Target, a YkgJ family cysteine cluster protein from Methanomicrobiales: MCEPVPGASCNARRWRFTPFECQQCGECCSVIGQVLFISRDCGDGRYILTNRYTGEKTLVEVAPDQAALFGDRTTTERYPEACPFLRFRREDEKAFCAVHLTRPDMCRDFGCWRLLILKPDGSRAGRVMGRSHFCPDDADLARIWEDQVRDIEEPGDESWIRTVTSLLTLAGYIVRQ

Starting design, a 63-residue minibinder: SDDNRFYIILYFIVYFIMRKKGNKKDNKSEFYYLVDAAMELYQEHGLSPEEALDILFEELKKL

Folding the sequences together gives this model.
Amino acid sequence: MCEPVPGASCNARRWRFTPFECQQCGECCSVIGQVLFISRDCGDGRYILTNRYTGEKTLVEVAPDQAALFGDRTTTERYPEACPFLRFRREDEKAFCAVHLTRPDMCRDFGCWRLLILKPDGSRAGRVMGRSHFCPDDADLARIWEDQVRDIEEPGDESWIRTVTSLLTLAGYIVRQ
Amino acid sequence: SDDNRFYIILYFIVYFIMRKKGNKKDNKSEFYYLVDAAMELYQEHGLSPEEALDILFEELKKL
Repeated sequence: MCEPVPGASCNARRWRFTPFECQQCGECCSVIGQVLFISRDCGDGRYILTNRYTGEKTLVEVAPDQAALFGDRTTTERYPEACPFLRFRREDEKAFCAVHLTRPDMCRDFGCWRLLILKPDGSRAGRVMGRSHFCPDDADLARIWEDQVRDIEEPGDESWIRTVTSLLTLAGYIVRQ
Repeated sequence: SDDNRFYIILYFIVYFIMRKKGNKKDNKSEFYYLVDAAMELYQEHGLSPEEALDILFEELKKL
């Protein structure tokens, strides 16, 4: 139930230091078609997405401002394992979800990082998923991780995050939770 | 990398199953432990992604 004033800011992740911000890289959406598929075309830009493993169904709707991009079949032809609603914008290869406003709760709740690691210019250098699954985009970061981070043992999650954040910050990276 | 792509798929499957059971994202430690354990199973046993998903899904149904 929305207020007339934009005050619906509460979400399931209100305890994060910063809001989760999709980097529009398309990596997760490019593989999730192995889990989610269209089981019904309901007409008028509406579809049923079904999870092939659990049977859960979600009614989704192609956003009006994404209809033209959704009609571009290039992404689905290039990435047959992608979510059927993933589209890369041709001019800059940014990833968009054609059903973003109505996407499944899983997609709303998915944070593809526990730690987002940025270069000073704001570009992504890498990320940590789950407990300690490291995904480098930057060769220097990959080397630092292998040499100094990989074998860090801490008694708990918060201690591990603090230690890693401090080390990477000293190395010149910006770390976001 | 193929490992990163597979990790993402495991994340979604475990998330869906745990959410359906009513103790999903709020038990963050257990969730991440299961995802990492599934990833180790895949890597240690030389399974194909499809084999690992089939085995993991059947085991996760029991939870």

Binder helix 1 lay along a hydrophobic stretch formed by target Val31, Ile32, Met106, Phe110 and Met129, bordered by acidic side chains. Helix 2 reached target Gly130 and Arg131, and helix 3 reached target Tyr53. All structures and outcomes below reflect a computer model's reading of the interface, not laboratory measurements. Residues belong to the binder unless marked as the target's.

## Mutant 1

The starting design received p.Lys25Ser, p.Ser29Asn, p.Pro49Glu and p.Phe57Tyr. Of the original residues, only Phe57 had a steady partner, target Tyr53. The predicted effect was strongly positive, and this mutant became the running best. Tyr57 kept that packing, Ser25 and Asn29 grazed target Trp15 and Asp157, and Asn4 gained a hydrogen bond to target Glu27. These modest changes did not readily explain so large a gain.

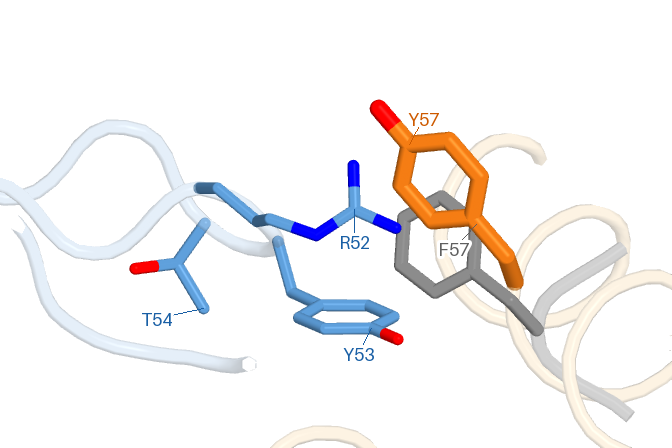
p.Phe57Tyr beside target Tyr53, with the old side chain gray, the new one orange and target residues blue. Each close-up shows one of several predicted models, with close polar atoms joined by dashes; the text goes by what most predictions agree on, which may be fewer bonds.

## Mutant 2

This mutant combined p.Phe12Tyr, p.Tyr15Ile, p.Asp26Glu and p.Tyr32Asp. Phe12 had rested on target Ile32, Met106 and Phe110, while Tyr15 packed against target Trp15, Met106 and Asp109, hydrogen-bonding to the last. Asp26 had grazed target Arg14, and Tyr32 covered target Arg114, Gly130 and Arg131. The predicted effect was strongly negative. The binder shifted, leaving Ile15 with only target Trp15 and Asp32 with only target Arg131. Shrinking two aromatic residues probably sacrificed useful packing.

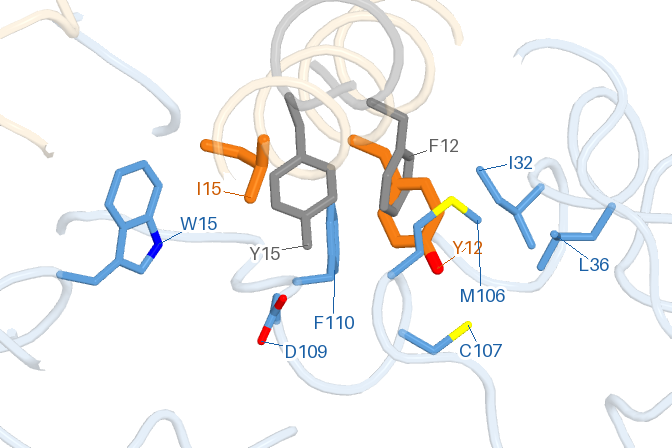
p.Phe12Tyr and p.Tyr15Ile among target Trp15, Met106, Asp109 and Phe110.

## Mutant 3

The substitutions p.Arg5Tyr, p.Tyr15Leu and p.Phe31Leu replaced Arg5, salt-bridged to target Glu81; Tyr15, bonded to target Asp109; and Phe31, packed on target Trp15. A large negative effect was predicted. All three interactions disappeared and the pose moved. Tyrosine lacks arginine's charge, and leucine offers neither a ring nor a hydroxyl, so each change plausibly contributed.

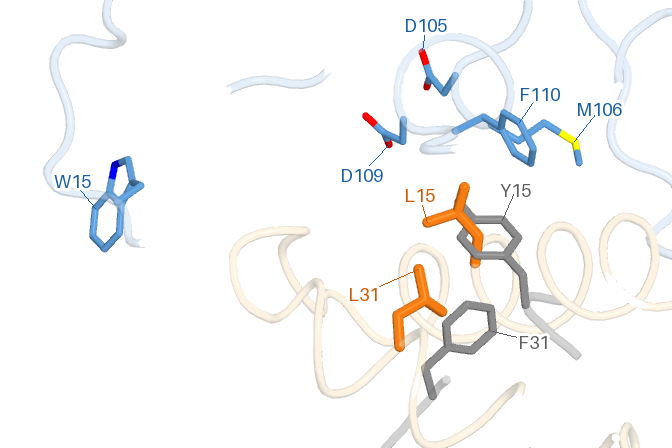
p.Tyr15Leu and p.Phe31Leu near target Trp15, Met106 and Asp109.

## Mutant 4

Next came p.Asn4Thr, p.Phe31Met, p.Tyr33Trp and p.Leu53Met. Asn4 had hydrogen-bonded to target Glu27 and His133. The other three had met target Trp15, Arg131 and, faintly, Tyr53, respectively. The predicted effect was negative. Thr4 kept only the histidine bond and Met31 had no steady partner, while Trp33 and Met53 preserved the earlier contacts. The losses at positions 4 and 31 were the likelier causes.

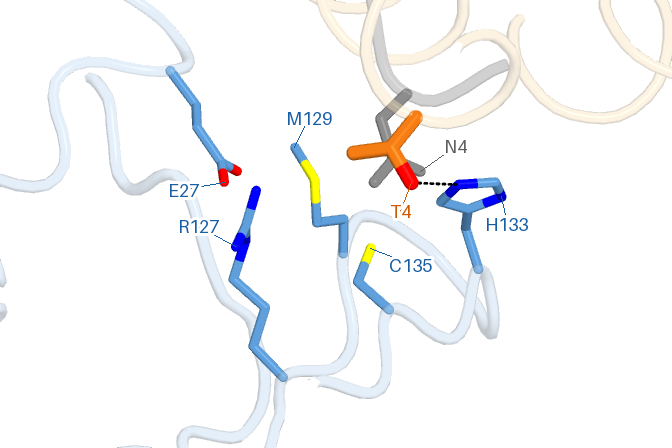
p.Asn4Thr beside target Glu27, His133 and Cys135.

## Mutant 5

Here p.Asn4Thr accompanied p.Ile13Gln and p.Tyr57Arg, altering the residue bonded to target Glu27 and His133 and two that packed on target Tyr53. The prediction showed a negative effect. Thr4 made neither bond, and Gln13 and Arg57 only brushed the tyrosine. Flexible polar side chains probably covered its ring poorly.

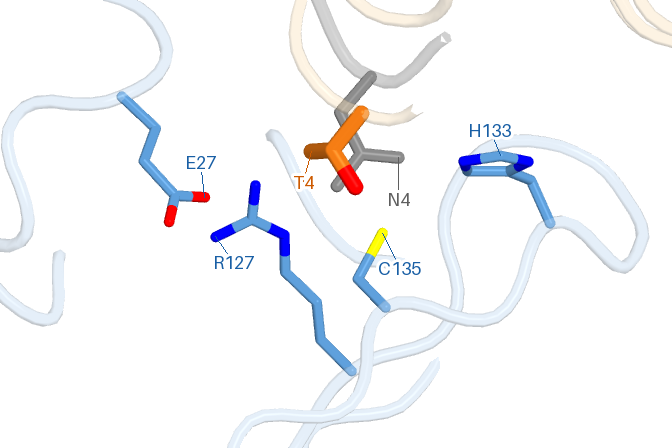
p.Asn4Thr with target Glu27, Arg127, His133 and Cys135.

## Mutant 6

Hydroxyl groups were added by p.Phe12Tyr and p.Phe16Tyr and removed by p.Tyr57Phe. Phe12 and Phe16 had shared target Met106, with Phe16 also spanning target Val35, Asn51, Tyr53 and Thr54; Tyr57 lay on target Tyr53. The predicted effect was negative. Positions 12 and 57 kept their partners, but Tyr16 touched only target Thr54 and Glu56. Its hydroxyl may have drawn it away from the nonpolar surface.

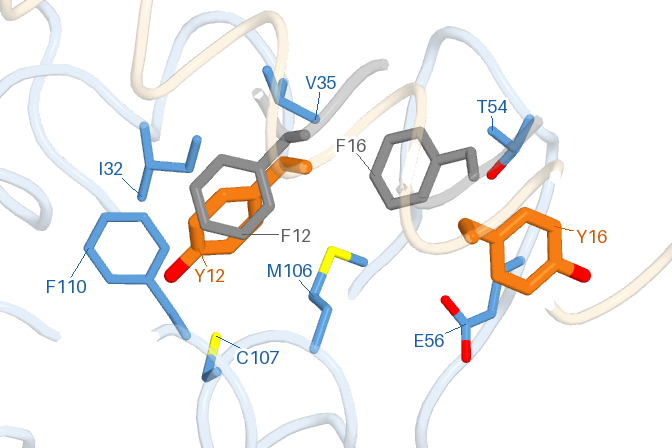
p.Phe16Tyr and p.Phe12Tyr near target Val35, Thr54, Glu56 and Met106.

## Mutant 7

This mutant carried p.Lys24Pro, p.Tyr32Met and p.Tyr33Glu. Lys24 had no steady partner, whereas both tyrosines touched target Arg131, and Tyr32 also reached target Arg114 and Gly130. Together they had a negative predicted effect. In a shifted pose, Pro24 met target Trp15 and Phe17, but Met32 retained only target Gly130 and Glu33 scarcely reached target Arg131. The new loop contacts apparently did not offset the thinner packing of helix 2.

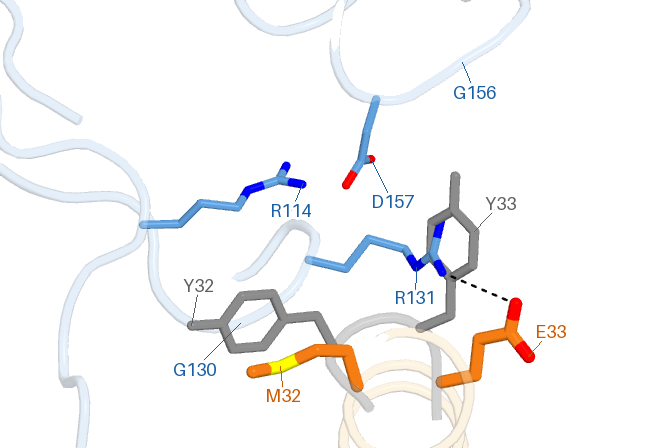
p.Tyr32Met and p.Tyr33Glu near target Arg114, Gly130 and Arg131.

## Mutant 8

In p.Ser1Pro, p.Asn4Ala and p.Asn23Asp, the outgoing Ser1 and Asn23 had grazed target Glu27 and Trp15, while Asn4 bonded to target Glu27 and His133. The effect was predicted to be negative. Pro1 and Asp23 lacked steady contacts, and Ala4 only skimmed target His133 and Cys135. Losing the amide's hydrogen bonds was a plausible cause.

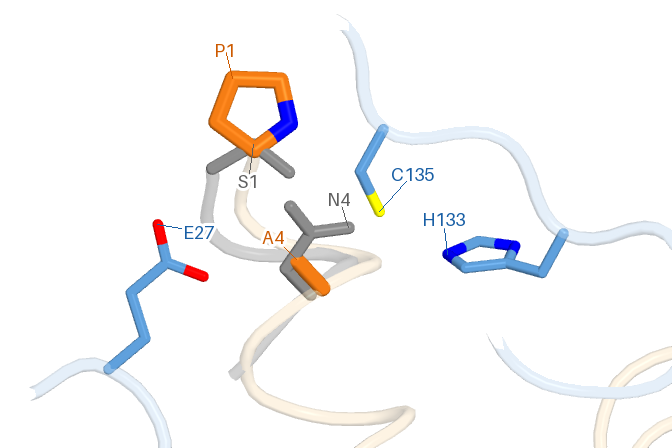
p.Asn4Ala and p.Ser1Pro beside target Glu27, His133 and Cys135.

## Mutant 9

The substitutions were p.Phe16Met, p.Arg19His and p.Lys28Met. Phe16 had bridged target Val35, Asn51, Tyr53, Thr54 and Met106, Arg19 had brushed target Trp15 and Asp105, and Lys28 had no steady partner. The predicted effect was negative. The binder moved, Met16 lacked the contacts with target Tyr53 and Thr54, and His19 bonded to target Asp109. Giving up two positive charges may have mattered, but the contacts identified no single cause.

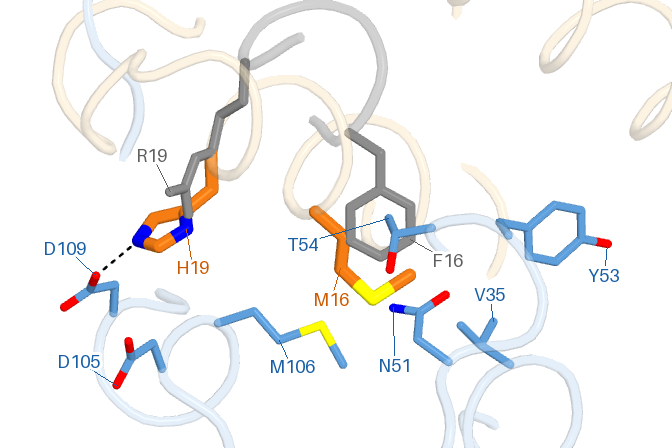
p.Phe16Met and p.Arg19His among target Val35, Asp105, Met106 and Asp109.

## Mutant 10

Helix 2 received p.Phe31Leu, p.Tyr32Leu and p.Tyr33His, at positions that had covered target Trp15, Arg114, Gly130 and Arg131. A negative effect was predicted. Of these contacts, only that between position 32 and target Gly130 survived. The smaller side chains probably could not span the gap.

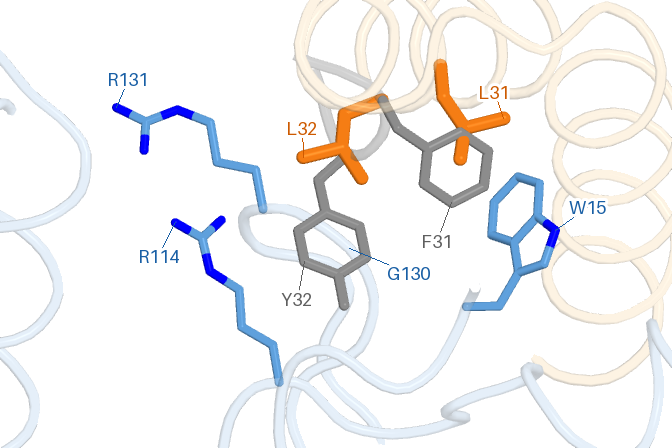
p.Tyr32Leu and p.Phe31Leu near target Trp15, Arg114 and Gly130.

## Mutant 11

This mutant joined p.Ile13Met, p.Lys28Asn and p.Asn29Arg. Ile13 had packed on target Tyr53, Lys28 had no steady contact, and Asn29 grazed target Asp157. The predicted effect proved negative. Arg29 formed a salt bridge with target Glu158 and packed on target Trp15, but the pose shifted, Tyr15 and Phe31 lost that tryptophan, and Met13 lost its partner. The new contacts seemingly displaced more useful ones.

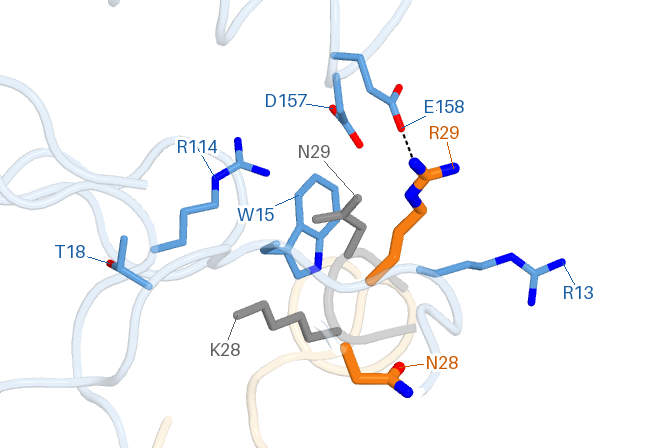
p.Lys28Asn and p.Asn29Arg near target Arg13, Trp15 and Glu158.

## Mutant 12

With p.Asp3Asn, p.Ile8Thr and p.Asn29Asp, the changes fell on Ile8, packed against target Glu27, Cys28 and Val31, and on residues grazing target His133 and Asp157. Their predicted effect was negative. Thr8 lost target Glu27, and Asp29 sat close to target Asp157. Charge repulsion and a smaller, more polar residue at position 8 were both plausible penalties.

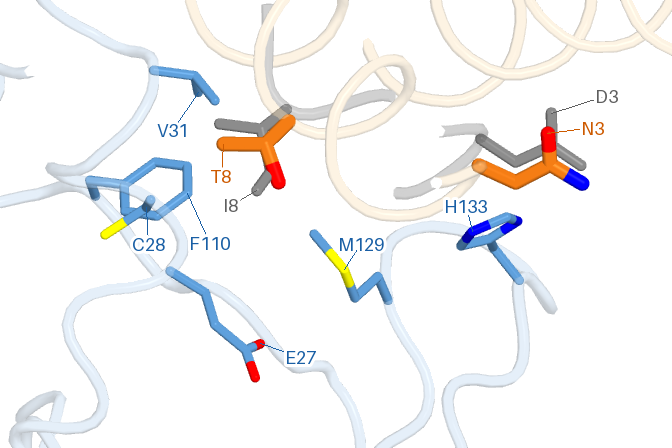
p.Ile8Thr and p.Asp3Asn beside target Cys28, Val31 and His133.

## Mutant 13

The set p.Asp26Thr, p.Asn29Leu and p.Tyr57Leu replaced residues lightly touching target Arg14 and Asp157 and one packed on target Tyr53. The predicted effect was essentially neutral, and the running best stood. Although the binder shifted and Tyr15 lost its bond to target Asp109, Leu29 packed on target Asp157 and Leu57 held target Tyr53. An aromatic ring thus seemed dispensable at position 57.

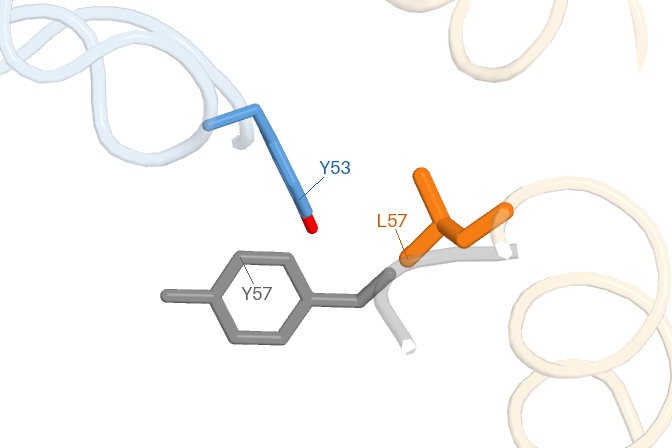
p.Tyr57Leu against target Tyr53, with the old binder laid onto the new pose.

## Mutant 14

This mutant contained p.Asn23Asp, p.Lys24Glu and p.Tyr57Phe. Asn23 had brushed target Trp15, Lys24 had no steady partner, and Tyr57 rested on target Tyr53. The predicted effect was negative. Asp23 grazed target Arg13 and Phe57 kept its packing, yet Asn4, Ile8 and Ile9 lost contacts with target Glu27 or Val31. The local changes did not explain these distant losses.

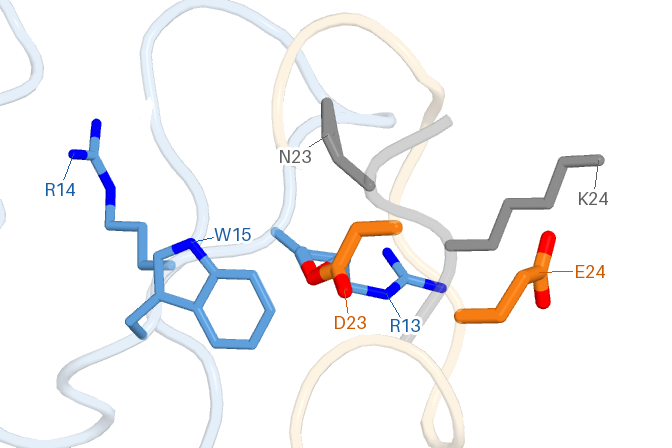
p.Asn23Asp and p.Lys24Glu near target Arg13, Arg14 and Trp15.

## Mutant 15

The substitutions p.Ile13Trp, p.Asn23Phe and p.Tyr33Lys altered residues that had touched target Tyr53, Trp15 (faintly) and Arg131, respectively. The predicted effect was positive, making this the running best. Trp13 stayed on target Tyr53, Lys33 packed on target Asp157, and Lys28 gained target Phe17 and a hydrogen bond to the backbone of target Trp113. A broader ring and a complementary charge may have helped, outweighing the loss of Asn4's hydrogen bonds.

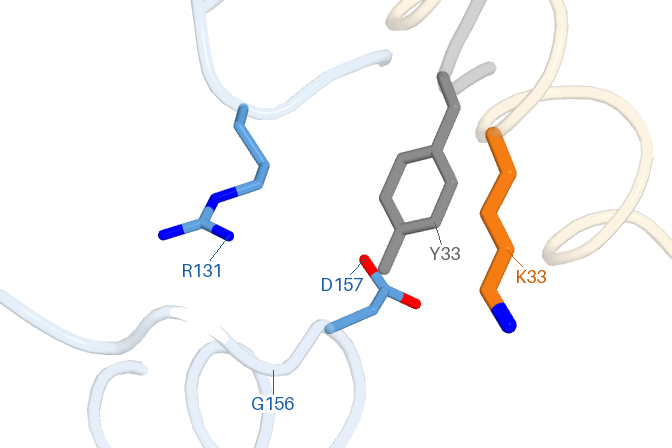
p.Tyr33Lys near target Arg131, Gly156 and Asp157.

## Mutant 16

The new running best received p.Arg19Lys, p.Lys28Tyr and p.Tyr32Met. Arg19 had salt-bridged target Glu56 and Asp105, Lys28 had held target Phe17 and Trp113, and Tyr32 had covered target Trp113, Arg114 and Met129. The predicted effect was negative. Lys19 barely reached the acids, Tyr28 turned to target Gly111 and Arg114, and Met32 kept only target Arg114. Phe31 also lost target Phe17, suggesting that helix 2 was less well seated.

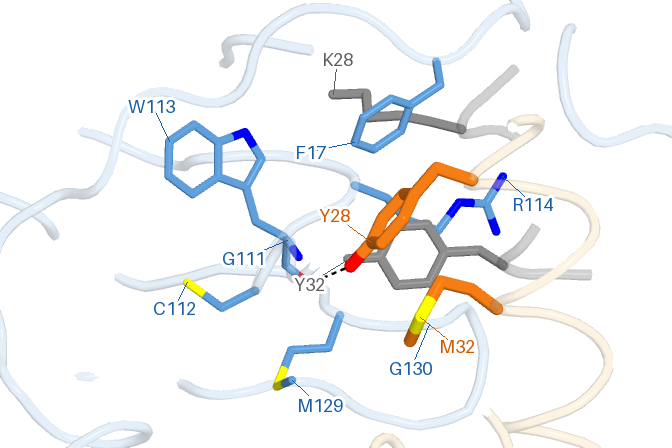
p.Lys28Tyr and p.Tyr32Met among target Phe17, Gly111, Trp113 and Arg114.

## Mutant 17

This mutant combined p.Phe16Met, p.Arg19Lys and p.Glu50Gln. Phe16 had packed on target Val35, Thr54 and Met106, Arg19 had paired with target Glu56 and Asp105, and Glu50 had no steady partner. A positive effect was predicted, and the substitutions were carried forward. Met16 added target Tyr53, Lys19 bridged target Asp105, and Met18 and Phe23 packed on target Trp15. Since p.Phe16Met and p.Arg19Lys had each appeared in an unfavorable mutant, any benefit from them probably depended on context.

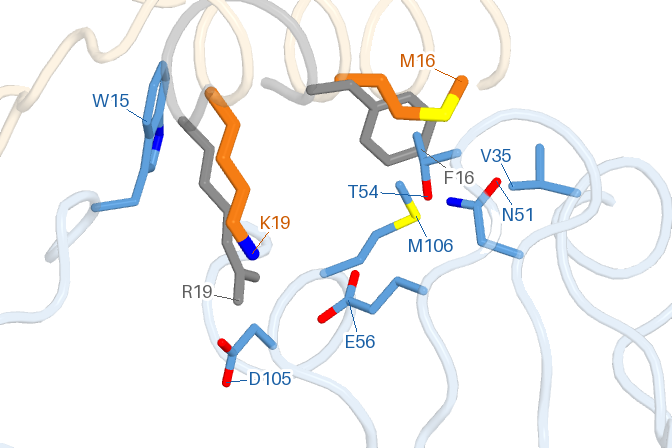
p.Phe16Met and p.Arg19Lys near target Val35, Thr54, Asp105 and Met106.

## Mutant 18

Next were p.Tyr11Phe, p.Tyr15Trp and p.Leu60Met. Tyr11 had hydrogen-bonded to the backbone of target Asp109 and Gly111 while packing on target Phe110 and Met129. Tyr15 had held target Trp15, Met106 and Asp109, and Leu60 touched target Tyr53. The predicted effect was negative. The new tryptophan kept the bond to target Asp109 but lost target Trp15, and Phe11 retained only target Phe110. Removing the hydroxyl, and with it the backbone bonds, was a likely cost.

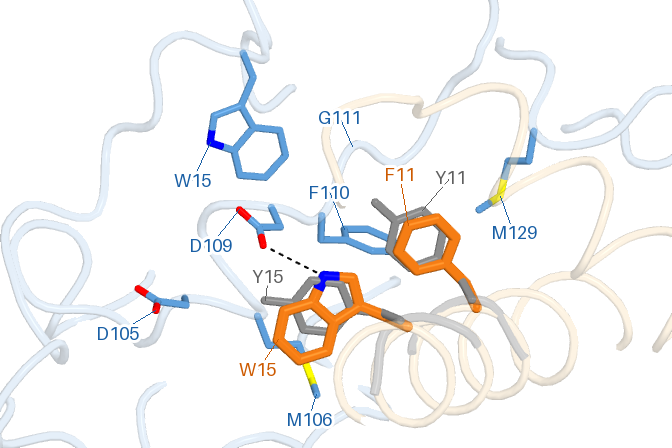
p.Tyr15Trp and p.Tyr11Phe beside target Asp109, Phe110 and Gly111.

## Mutant 19

The substitutions p.Ile9Leu, p.Tyr11Gln and p.Tyr32Met changed Ile9, on target Val31 and Gln34; Tyr11, bonded to the target backbone; and Tyr32, on target Arg114 and Met129. The predicted effect was negligible, leaving the running best in place. Leu9 and Met32 preserved those contacts, and Gln11 still bonded to target Gly111. Its amide may have partly replaced the hydroxyl, as phenylalanine could not.

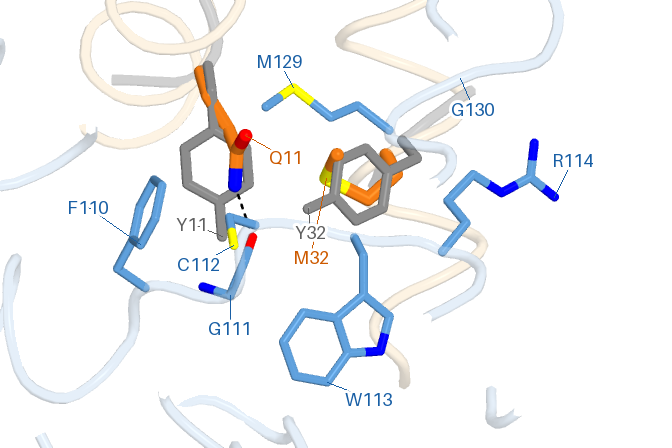
p.Tyr11Gln and p.Tyr32Met near target Gly111, Arg114 and Met129.

## The final design

Mutant 17, which also carried the substitutions of mutants 1 and 15, was the overall best. It was predicted to be far better than the starting design, with a confidently modelled interface.

Final sequence: SDDNRFYIILYFWVYMIMKKKGFKSDNKNEFYKLVDAAMELYQEHGLSEQEALDILYEELKKL

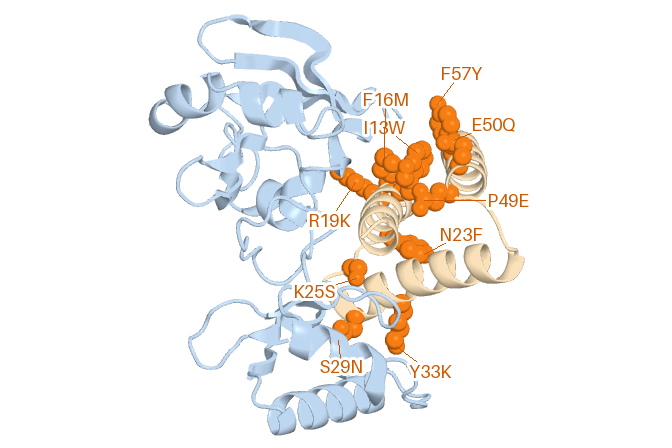
The final complex, with the target pale blue, the binder pale orange and side chains differing from the start as orange spheres.

Because substitutions came in groups, preferences at single positions remained inferences. The predictions favored a hydrophobic face on helix 1, with Ile8, Ile9, Phe12 and Met16 against target Val31, Ile32, Val35, Met106 and Phe110. Beside it, they favored a hydrogen-bond donor at position 11 for the target backbone, and tyrosine at 15 for target Trp15 and Asp109. Trp13, Tyr57 and Leu60 covered target Tyr53, and Phe31 held target Trp15 and Phe17. Position 32 suited tyrosine, or methionine when its contacts survived. At the edges, the favored designs kept Asn4 and placed positive Arg5, Lys19 and Lys33 by target Glu81, Asp105 and Asp157, with Lys28 bonded to the backbone of target Trp113.

The predictions argued against aliphatic residues at positions 15 and 31, threonine at 8, tyrosine at 12 or 16, flexible polar side chains over target Tyr53, and an acid facing target Asp157.